# A two-helix minibinder for a Microbulbifer NUDIX hydrolase

The starting design was a 63-residue minibinder, modelled with two helices lying against a NUDIX hydrolase from Microbulbifer. Nothing was assayed: all structures and effects on binding are model predictions.

Target: MQVYTLVYDLNQRVLISKKKVQNRWWGGSLSKSASRVNQAGQWALPGGGQERGESYEDAARREFLEETGVCLKNFEGGKEGLNILSNRKYTLIGFRLLPSELENIEKEINRLLSPSNIDALKPTGYRDIKDWELAEVKIVHKTTVISWLGQRQAISPVLDEVVPLSVGRYSQDIDWYLEMALEIKRNKYI

Starting design: MKLTKKEKIQIVNEIYSELQSKVHSKLLYYATSDDGDDKLREYFYLGDKLTKLYDDAIEEILK

Here is the predicted structure of the unmutated complex.
């Protein structure tokens, strides 16, 4: 099961993320060469594969922690998740934070994701990032998520002197991204 | 005088970015509409179709 994490507030705002094009920091260590990030250069939500014996809620918190360094259990609203949308392959889990908490994690995640931390090999802040897939995060109004996810980004043709073939060609996931973005727009509890 | 592969890719990136900017504007416009969901679906898929054309153009330049 692929699990996506939506962190939102009471002001109808949500946190989205932009993927790096390539990354060397996987599993808490620096690899010798870069590899292409899934959805390279595109806007997305944090997420990943559910582990064996893991609830969807626990998977959503773990993926968010691994990619952003933020432990959602440190926030009252992060202690219980809302199942927003599910199908046979994908699940979207939401965590509602206070508006000030959402603003604070946006700042701290973006500070932690700063390129200056790569020389230290230890992202600072709440926790060490295990998979440094993200370039940045951004708070947006819930109704605009579809425009951010729908705006495909051209990526630089230079990637270790090799031009990647795709910006993230139409994937089997496109229908899920559309339905997820529409549900975020329409859902009365977000 | 011929365009280099790098120059061709730059031009294609610029054209693609302009096309996607127009798609984004439509998605943003209909996102605030009560009855916009069908239009949102159409423009979302149009953005994806334009990306397929972009990827094909890049593949051709790199041959």
């Amino acid at each position: 099961m692929q699990v996506y994490t939506l962190v939102y507030d009471l002001n109808q705002r949500v946190l989205i993320s932009k993927k790096k094009v390539q990354n060397r920091w996987w599993g808490g260590s620096l690899s010798k060469s870069a590899s292409r990030v899934n959805q390279a250069g595109q806007w997305a939500l944090p997420g990943g594969g559910q582990e064996r014996g893991e609830s969807y809620e626990d998977a959503a918190r773990r993926e968010f922690l691994e990619e952003t360094g933020v432990c959602l259990k440190n926030f009252e609203g992060g202690k219980e998740g809302l199942n927003i949308l599910s199908n046979r392959k994908y699940t979207l889990i939401g965590f509602r934070l206070l508006p000030s908490e959402l603003e604070n994690i946006e700042k701290e995640i973006n500070r932690l994701l700063s390129p200056s931390n790569i020389d230290a090999l230890k992202p600072t802040g709440y926790r060490d990032i295990k998979d440094w897939e993200l370039a940045e995060v951004k708070i947006v109004h819930k109704t605009t998520v579809i425009s951010w996810l729908g705006q495909r980004q051209a990526i630089s043709p230079v990637l270790d002197e090799v031009v990647p073939l795709s910006v993230g060609r139409y994937s089997q996931d496109i229908d899920w991204y559309l339905e997820m973005a529409l549900e975020i727009k329409r859902n009365k509890y977000i | 005088m011929k365009l280099t592969k790098k120059e061709k890719i730059q031009i294609v990136n610029e054209i693609y970015s302009e096309l996607q900017s127009k798609v984004h504007s439509k998605l943003l416009y209909y996102a605030t509409s009560d009855d916009g969901d069908d239009k949102l679906r159409e423009y979302f898929y149009l953005g994806d179709k334009l990306t397929k054309l972009y990827d094909d153009a890049i593949e051709e330049i790199l041959k």

Binder helix 1 ran along target residues 144 to 157. Helix 2 set Leu40 and Phe44 against a hydrophobic patch including target Ile146, Leu178 and Leu182, while binder Asp37 and Arg41 formed salt bridges nearby. Below, residues numbered up to 63 are the binder's and higher numbers are the target's. The parent sequence is the best design at each step.

## 1. A31G, F44W

Ala31 grazed target Thr143, Ile146 and Lys185, while Phe44 lay against Ile146, Leu149, Gly150, Ile174, Tyr177 and Leu178. Introducing both edits left predicted binding about the same, and neither was kept. Both new residues had the same partners as before, so the patch apparently accommodated a larger ring.

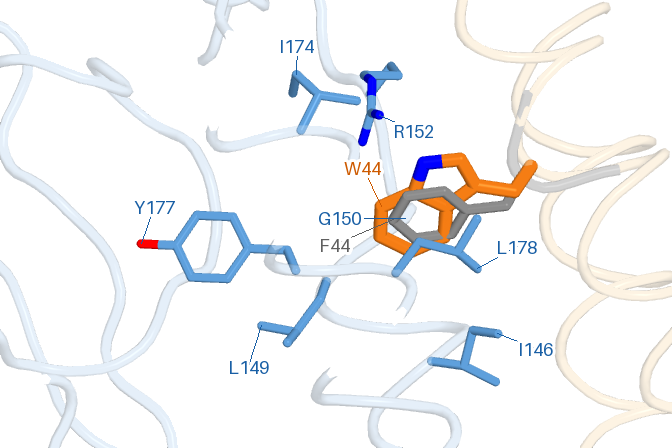
F44W among target Ile146, Leu149, Ile174, Tyr177 and Leu178, with the old side chain gray, the new one orange and target residues blue. These views use one predicted model apiece and draw its polar contacts as dashes; the text follows the consensus of the predictions, so the two can differ.

## 2. A31G, F44W, D48V, K52Q

The same two edits were joined by changes to Asp48, which touched target Tyr170 and Ile174, and Lys52, which touched Tyr170. The modelled grip was tighter, and this variant became the parent sequence. Val48 retained Tyr170, Gln52 made only glancing contacts, and Tyr16 gained a hydrogen bond to the Arg152 backbone. Comparison with variant 1 points to D48V and K52Q together, perhaps because uncharged side chains suit the surface around Tyr170.

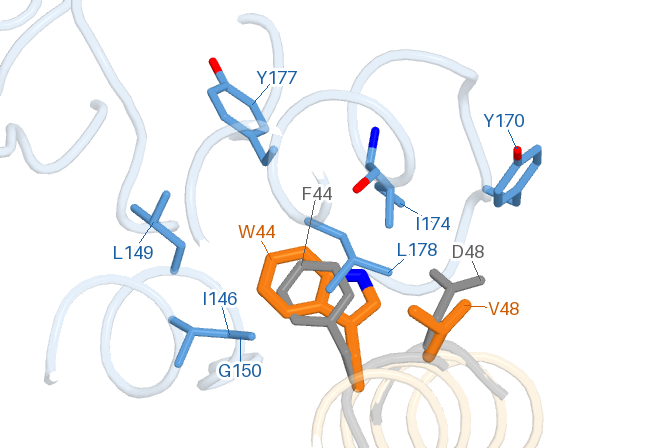
F44W and D48V near target Ile146, Tyr170, Ile174 and Leu178.

## 3. H24F, L28H, D34L, L40F

His24 hydrogen-bonded to the target's Ser147 backbone, Leu28 rested on Thr144 and Ser147, and Asp34 brushed Lys185. Leu40 contacted Ile146, Leu182 and Lys185. The variant was predicted to lower affinity sharply and was dropped. It had no reliable bound arrangement, possibly because Phe24 cannot supply the hydrogen bond and two fitted leucines changed shape at once.

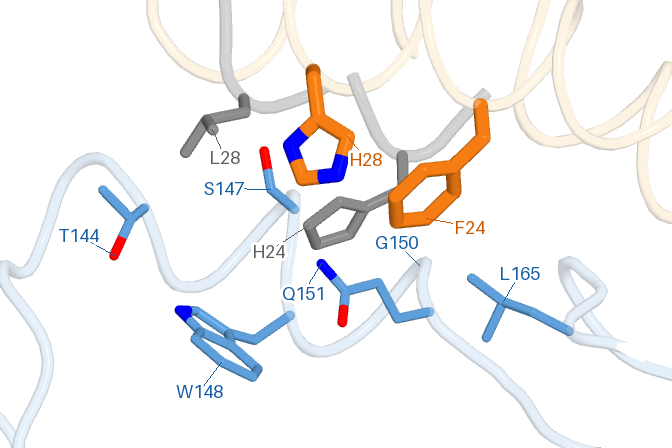
H24F and L28H beside target Thr144, Ser147 and Gln151.

## 4. Y16Q, D34G

Tyr16 lay on target Arg152 and Ala154 and hydrogen-bonded to the Arg152 backbone; Asp34 was peripheral. The pair hardly moved predicted binding and was not retained. Gln16 preserved the hydrogen bond and the Ala154 contact, suggesting that a polar side chain could stand in for the ring.

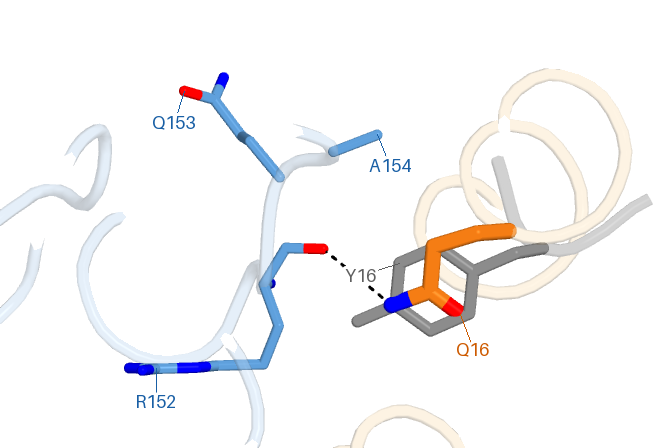
Y16Q beside target Arg152, Gln153 and Ala154.

## 5. K6W, Y16F, D37A, V48R

Lys6 had no steady partner, Tyr16 bonded to target Arg152, and Val48 touched Tyr170. Asp37 formed salt bridges with Lys185 and Arg186. This variant performed worse than the parent sequence in the model and was discarded. Phe16 still packed but lacked the hydrogen bond, and Ala37 lost contact altogether. Arg48 paired with Asp175, while Tyr45 lost its bond to that residue. The new salt bridge probably could not repay the missing polar contacts.

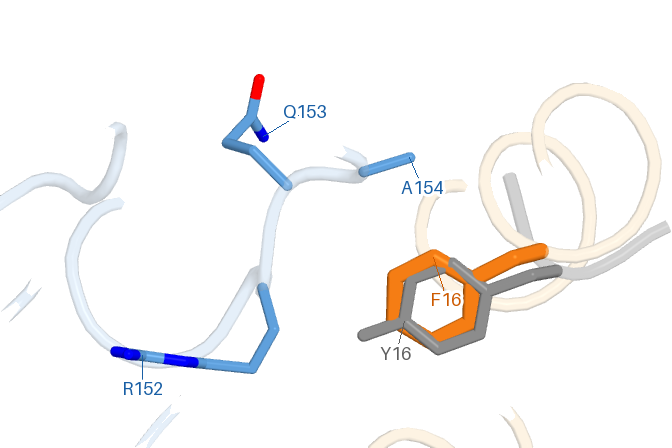
Y16F beside target Arg152, Gln153 and Ala154.

## 6. K22E, L50Y

Neither Lys22 nor Leu50 touched the target consistently. Introducing these edits raised predicted binding, and both entered the parent sequence. Glu22 and Tyr50 also stayed off the interface, although Asp55 shifted a backbone hydrogen bond from target Arg169 to Val167. The contacts do not explain the gain.

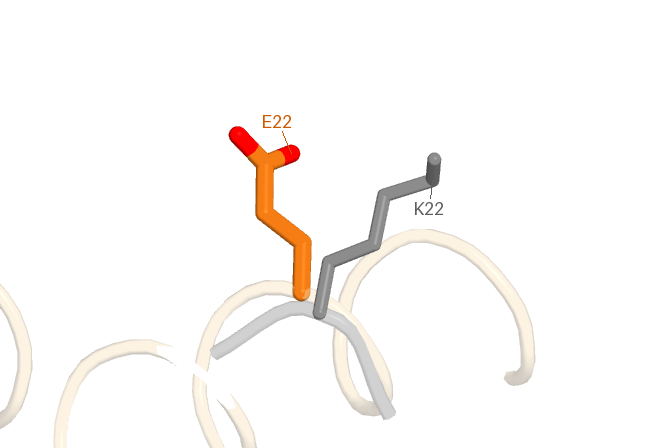
K22E, with no target residue close enough to draw.

## 7. I9V, D37E, R41E, W44Q

Ile9 now lacked steady contacts. Asp37 paired with target Lys185 and Arg186, Arg41 paired with Glu179, and Trp44 filled the hydrophobic patch. The predicted grip was far looser, with no dependable placement, so the parent sequence stood. Gln44 would leave the patch poorly covered, and Glu41 would face another acid; either could have contributed.

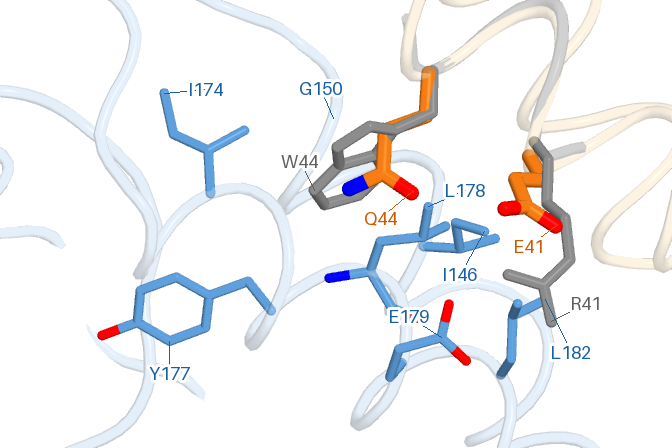
W44Q and R41E, overlaid on the parent's pose, near target Ile146, Ile174, Leu178 and Glu179.

## 8. I9V, Y16A, R41F, L62M

Ile9 and Leu62 had no regular target partners. Tyr16 contacted Arg152, Ala154 and Val167, and Arg41 touched Leu182 alongside its Glu179 salt bridge. The model rated the variant as strongly affinity-lowering, and it was set aside. No convincing complex emerged, plausibly because polar anchors disappeared from both helices.

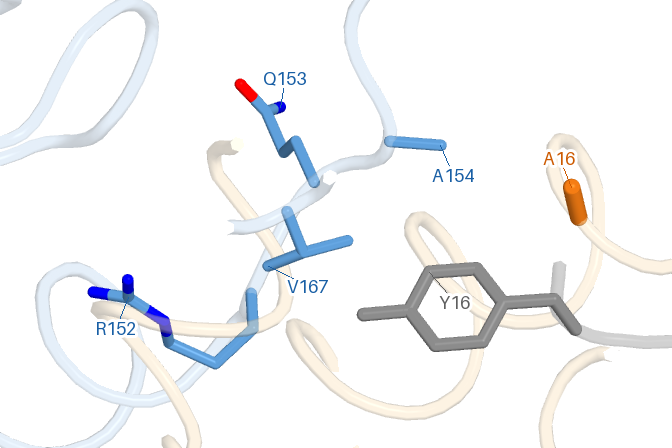
Y16A, overlaid on the parent's pose, near target Arg152, Ala154 and Val167.

## 9. Q20P, Y45F, Q52K, L62E

Gln20 rested on target Arg152, while Tyr45 hydrogen-bonded to Asp175 and touched Leu178. Gln52 skimmed Tyr170, and Leu62 had no steady partner. These edits greatly impaired predicted binding and were not kept. The binder's position became uncertain. Proline may have distorted helix 1, and Phe45 lacks the hydroxyl needed to bond to Asp175.

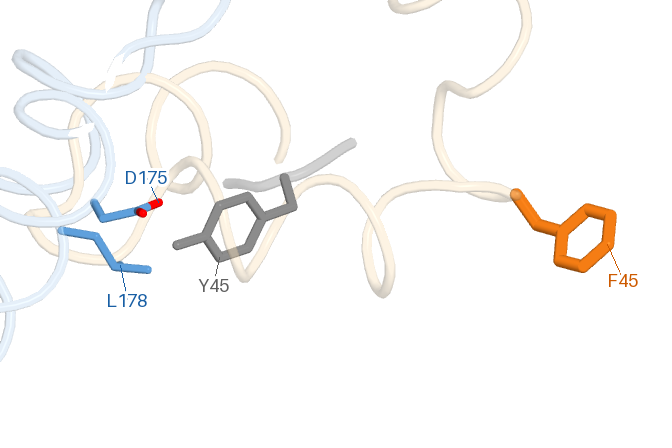
Y45F, overlaid on the parent's pose, beside target Asp175 and Leu178.

## 10. I9M, L27F, L28P, Y45M

Leu27 sat on target Ile146, Ser147 and Gly150, and Leu28 on Thr144 and Ser147. Tyr45 held Asp175, while Ile9 made no lasting contact. The variant performed far worse than the parent sequence in the prediction and was dropped. It could not be placed with confidence. Possible causes include crowding by Phe27, helix disruption by Pro28 and loss of the Asp175 bond.

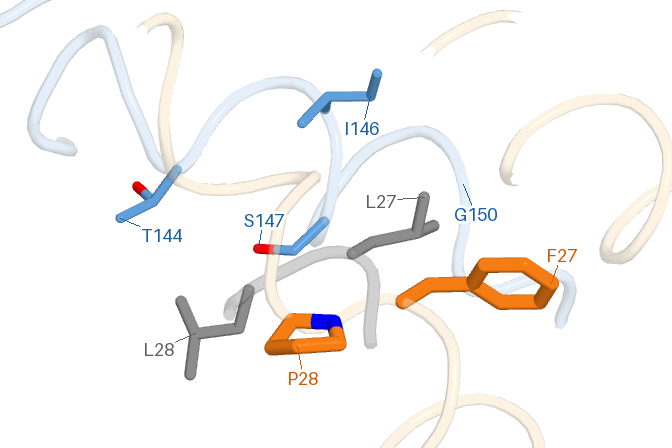
L27F and L28P, overlaid on the parent's pose, beside target Thr144, Ile146, Ser147 and Gly150.

## 11. Y16W, G31L

Tyr16 bonded to target Arg152 and also touched Ala154 and Val167; Gly31 grazed Thr143 and Lys185. Introducing the larger residues lowered predicted binding, and the parent sequence stayed. Trp16 lost the hydrogen bond and Val167. Leu31 reached Thr144, but Leu28 lost that contact, Leu27 lost Ile146, and His24 lost its Ser147 bond. The added bulk may have nudged helix 1 out of position.

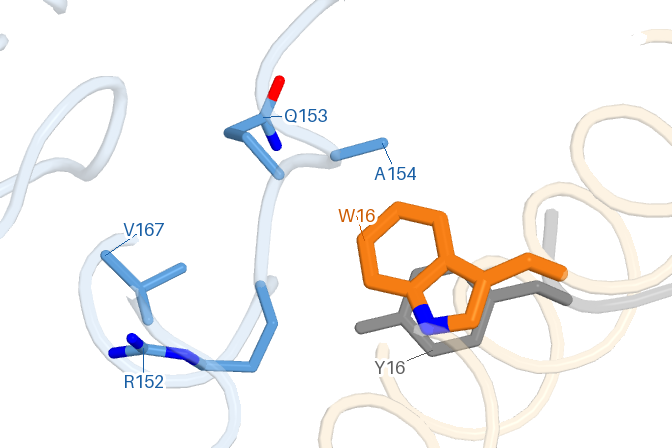
Y16W near target Arg152, Ala154 and Val167.

## 12. S33I, D55L

Ser33, in the binder's loop, bonded through its backbone to target Lys185. Asp55 touched Ser166 and hydrogen-bonded to the backbones of Val167 and Gly168. The computed grip was tighter, making this the parent sequence. Ile33 kept the backbone bond, while Leu55 settled against Leu165, Gly168 and Arg169. Nonpolar packing there may have outweighed the lost hydrogen bonds, though the two edits were not separated.

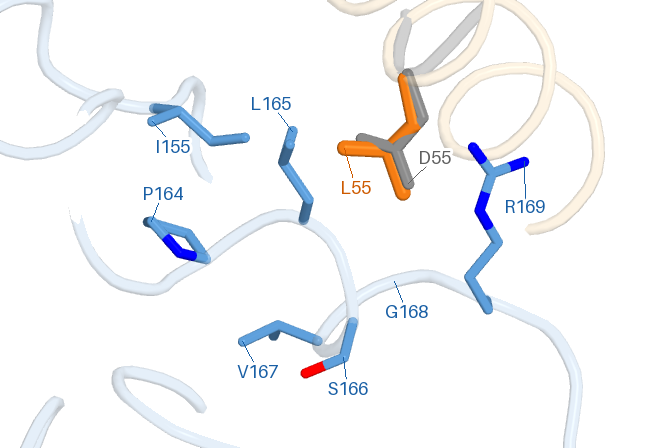
D55L beside target Leu165, Ser166, Val167, Gly168 and Arg169.

## 13. Q20E, L62I

Gln20 by now only brushed target Gly150 and Arg152, and Leu62 remained without a steady partner. The variant was predicted to preserve affinity and was not adopted. Glu20 packed against Gln151 and Arg152 and bonded to the Arg152 backbone, but Tyr16 lost its own bond there and its Ala154 contact. Gains and losses seem to have cancelled.

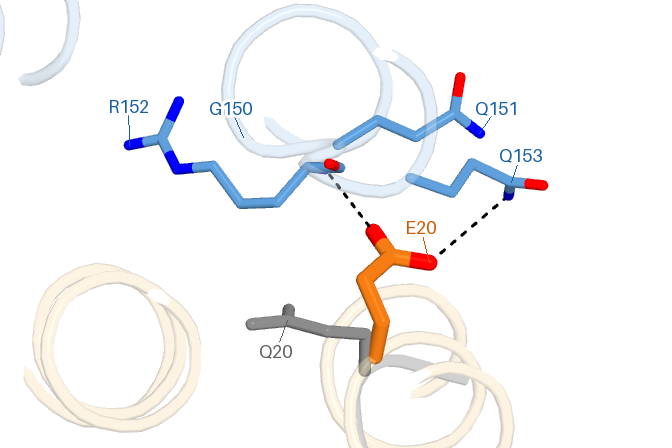
Q20E near target Gly150, Gln151 and Arg152.

## 14. I9T, Y16Q, Q20P, L27E

Ile9 grazed target Pro157, Tyr16 held Arg152 and Ala154, Gln20 made light contacts, and Leu27 lay on Ile146 and Ser147. The edits severely impaired modelled binding and were discarded. No trustworthy arrangement was found. Since Gln16 was tolerated in variant 4, likelier causes were the mid-helix proline and a charge placed against Ile146.

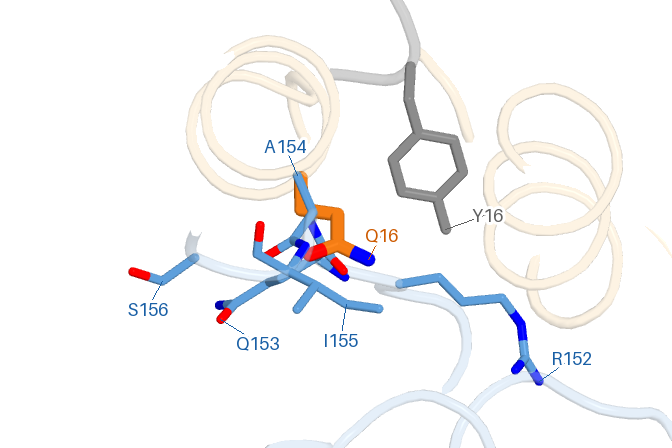
Y16Q, overlaid on the parent's pose, near target Arg152, Gln153 and Ala154.

## 15. G31E, R41G

Gly31 lay close to target Thr143 and Lys185. Arg41 stretched across Leu178 and Leu182 and paired with Glu179. Predicted performance fell far below that of the parent sequence, which was retained. The model offered no secure placement. Gly41 would forfeit packing and the salt bridge while loosening the helix, and Glu31 may have been too large for its site.

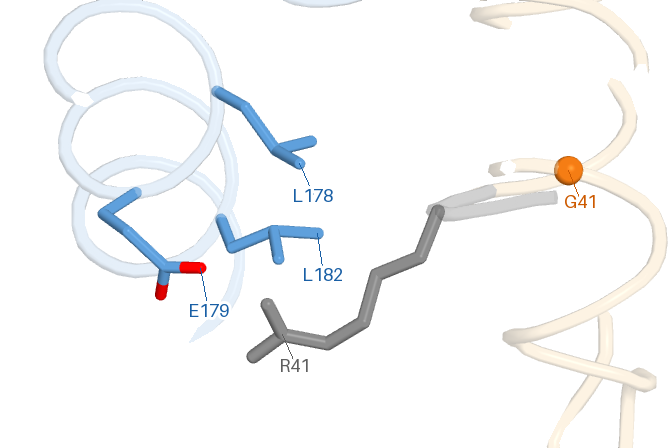
R41G, overlaid on the parent's pose, near target Leu178, Glu179 and Leu182.

## 16. Y16F, Y30D

Tyr16 packed on target Arg152 and Ala154 and bonded to the Arg152 backbone; Tyr30 only skimmed Lys185. Introducing the pair lowered predicted binding steeply, and neither edit was kept. The bound geometry was unresolved. Phe16 cannot make the hydrogen bond, but variant 5 still docked with it, so Asp30 may have contributed, perhaps by unsettling the binder's fold.

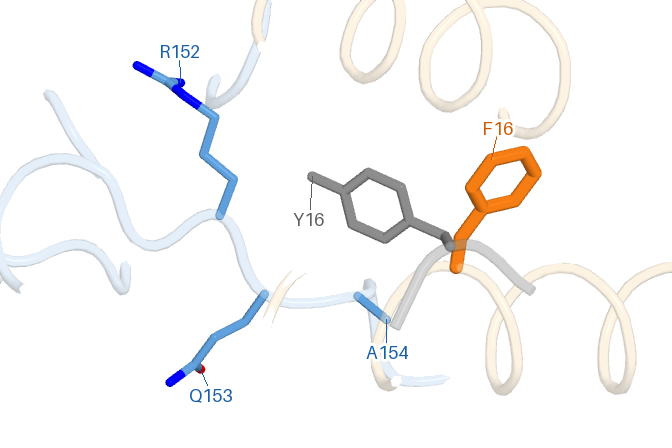
Y16F, overlaid on the parent's pose, beside target Arg152, Gln153 and Ala154.

## The resulting design

Variant 12 was the overall best, with a confidently modelled interface and far better predicted binding than the start. It carried K22E, A31G, S33I, F44W, D48V, L50Y, K52Q and D55L.

Final design: MKLTKKEKIQIVNEIYSELQSEVHSKLLYYGTIDDGDDKLREYWYLGVKYTQLYLDAIEEILK

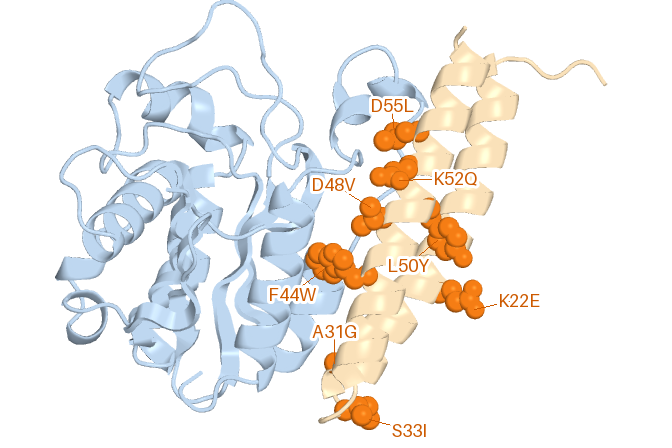
The final complex, with the target pale blue, the binder pale orange and side chains that differ from the start as orange spheres.

## What the target wants

The predictions favor a large aromatic residue at binder position 44, covering target Ile146, Leu149, Ile174, Tyr177 and Leu178, with leucines at 27, 28 and 40. Polar contacts surround this core: Asp37 with target Lys185 and Arg186, Arg41 with Glu179, Tyr45 with Asp175, and His24 with the Ser147 backbone. Position 16 appears to need a hydrogen-bonding side chain, tyrosine or glutamine, for the Arg152 backbone.

Further along helix 2, the favored design had uncharged residues at 48 and 52, Leu55 and Ile58 against target Leu165, and Asp56 and Glu59 paired with Arg169.

Most edits came in groups, so the cautions are inferences. The predictions argue against prolines in helix 1, bulk at 31, polar replacements at 27 or 44, and giving up the salt bridges at 37 and 41.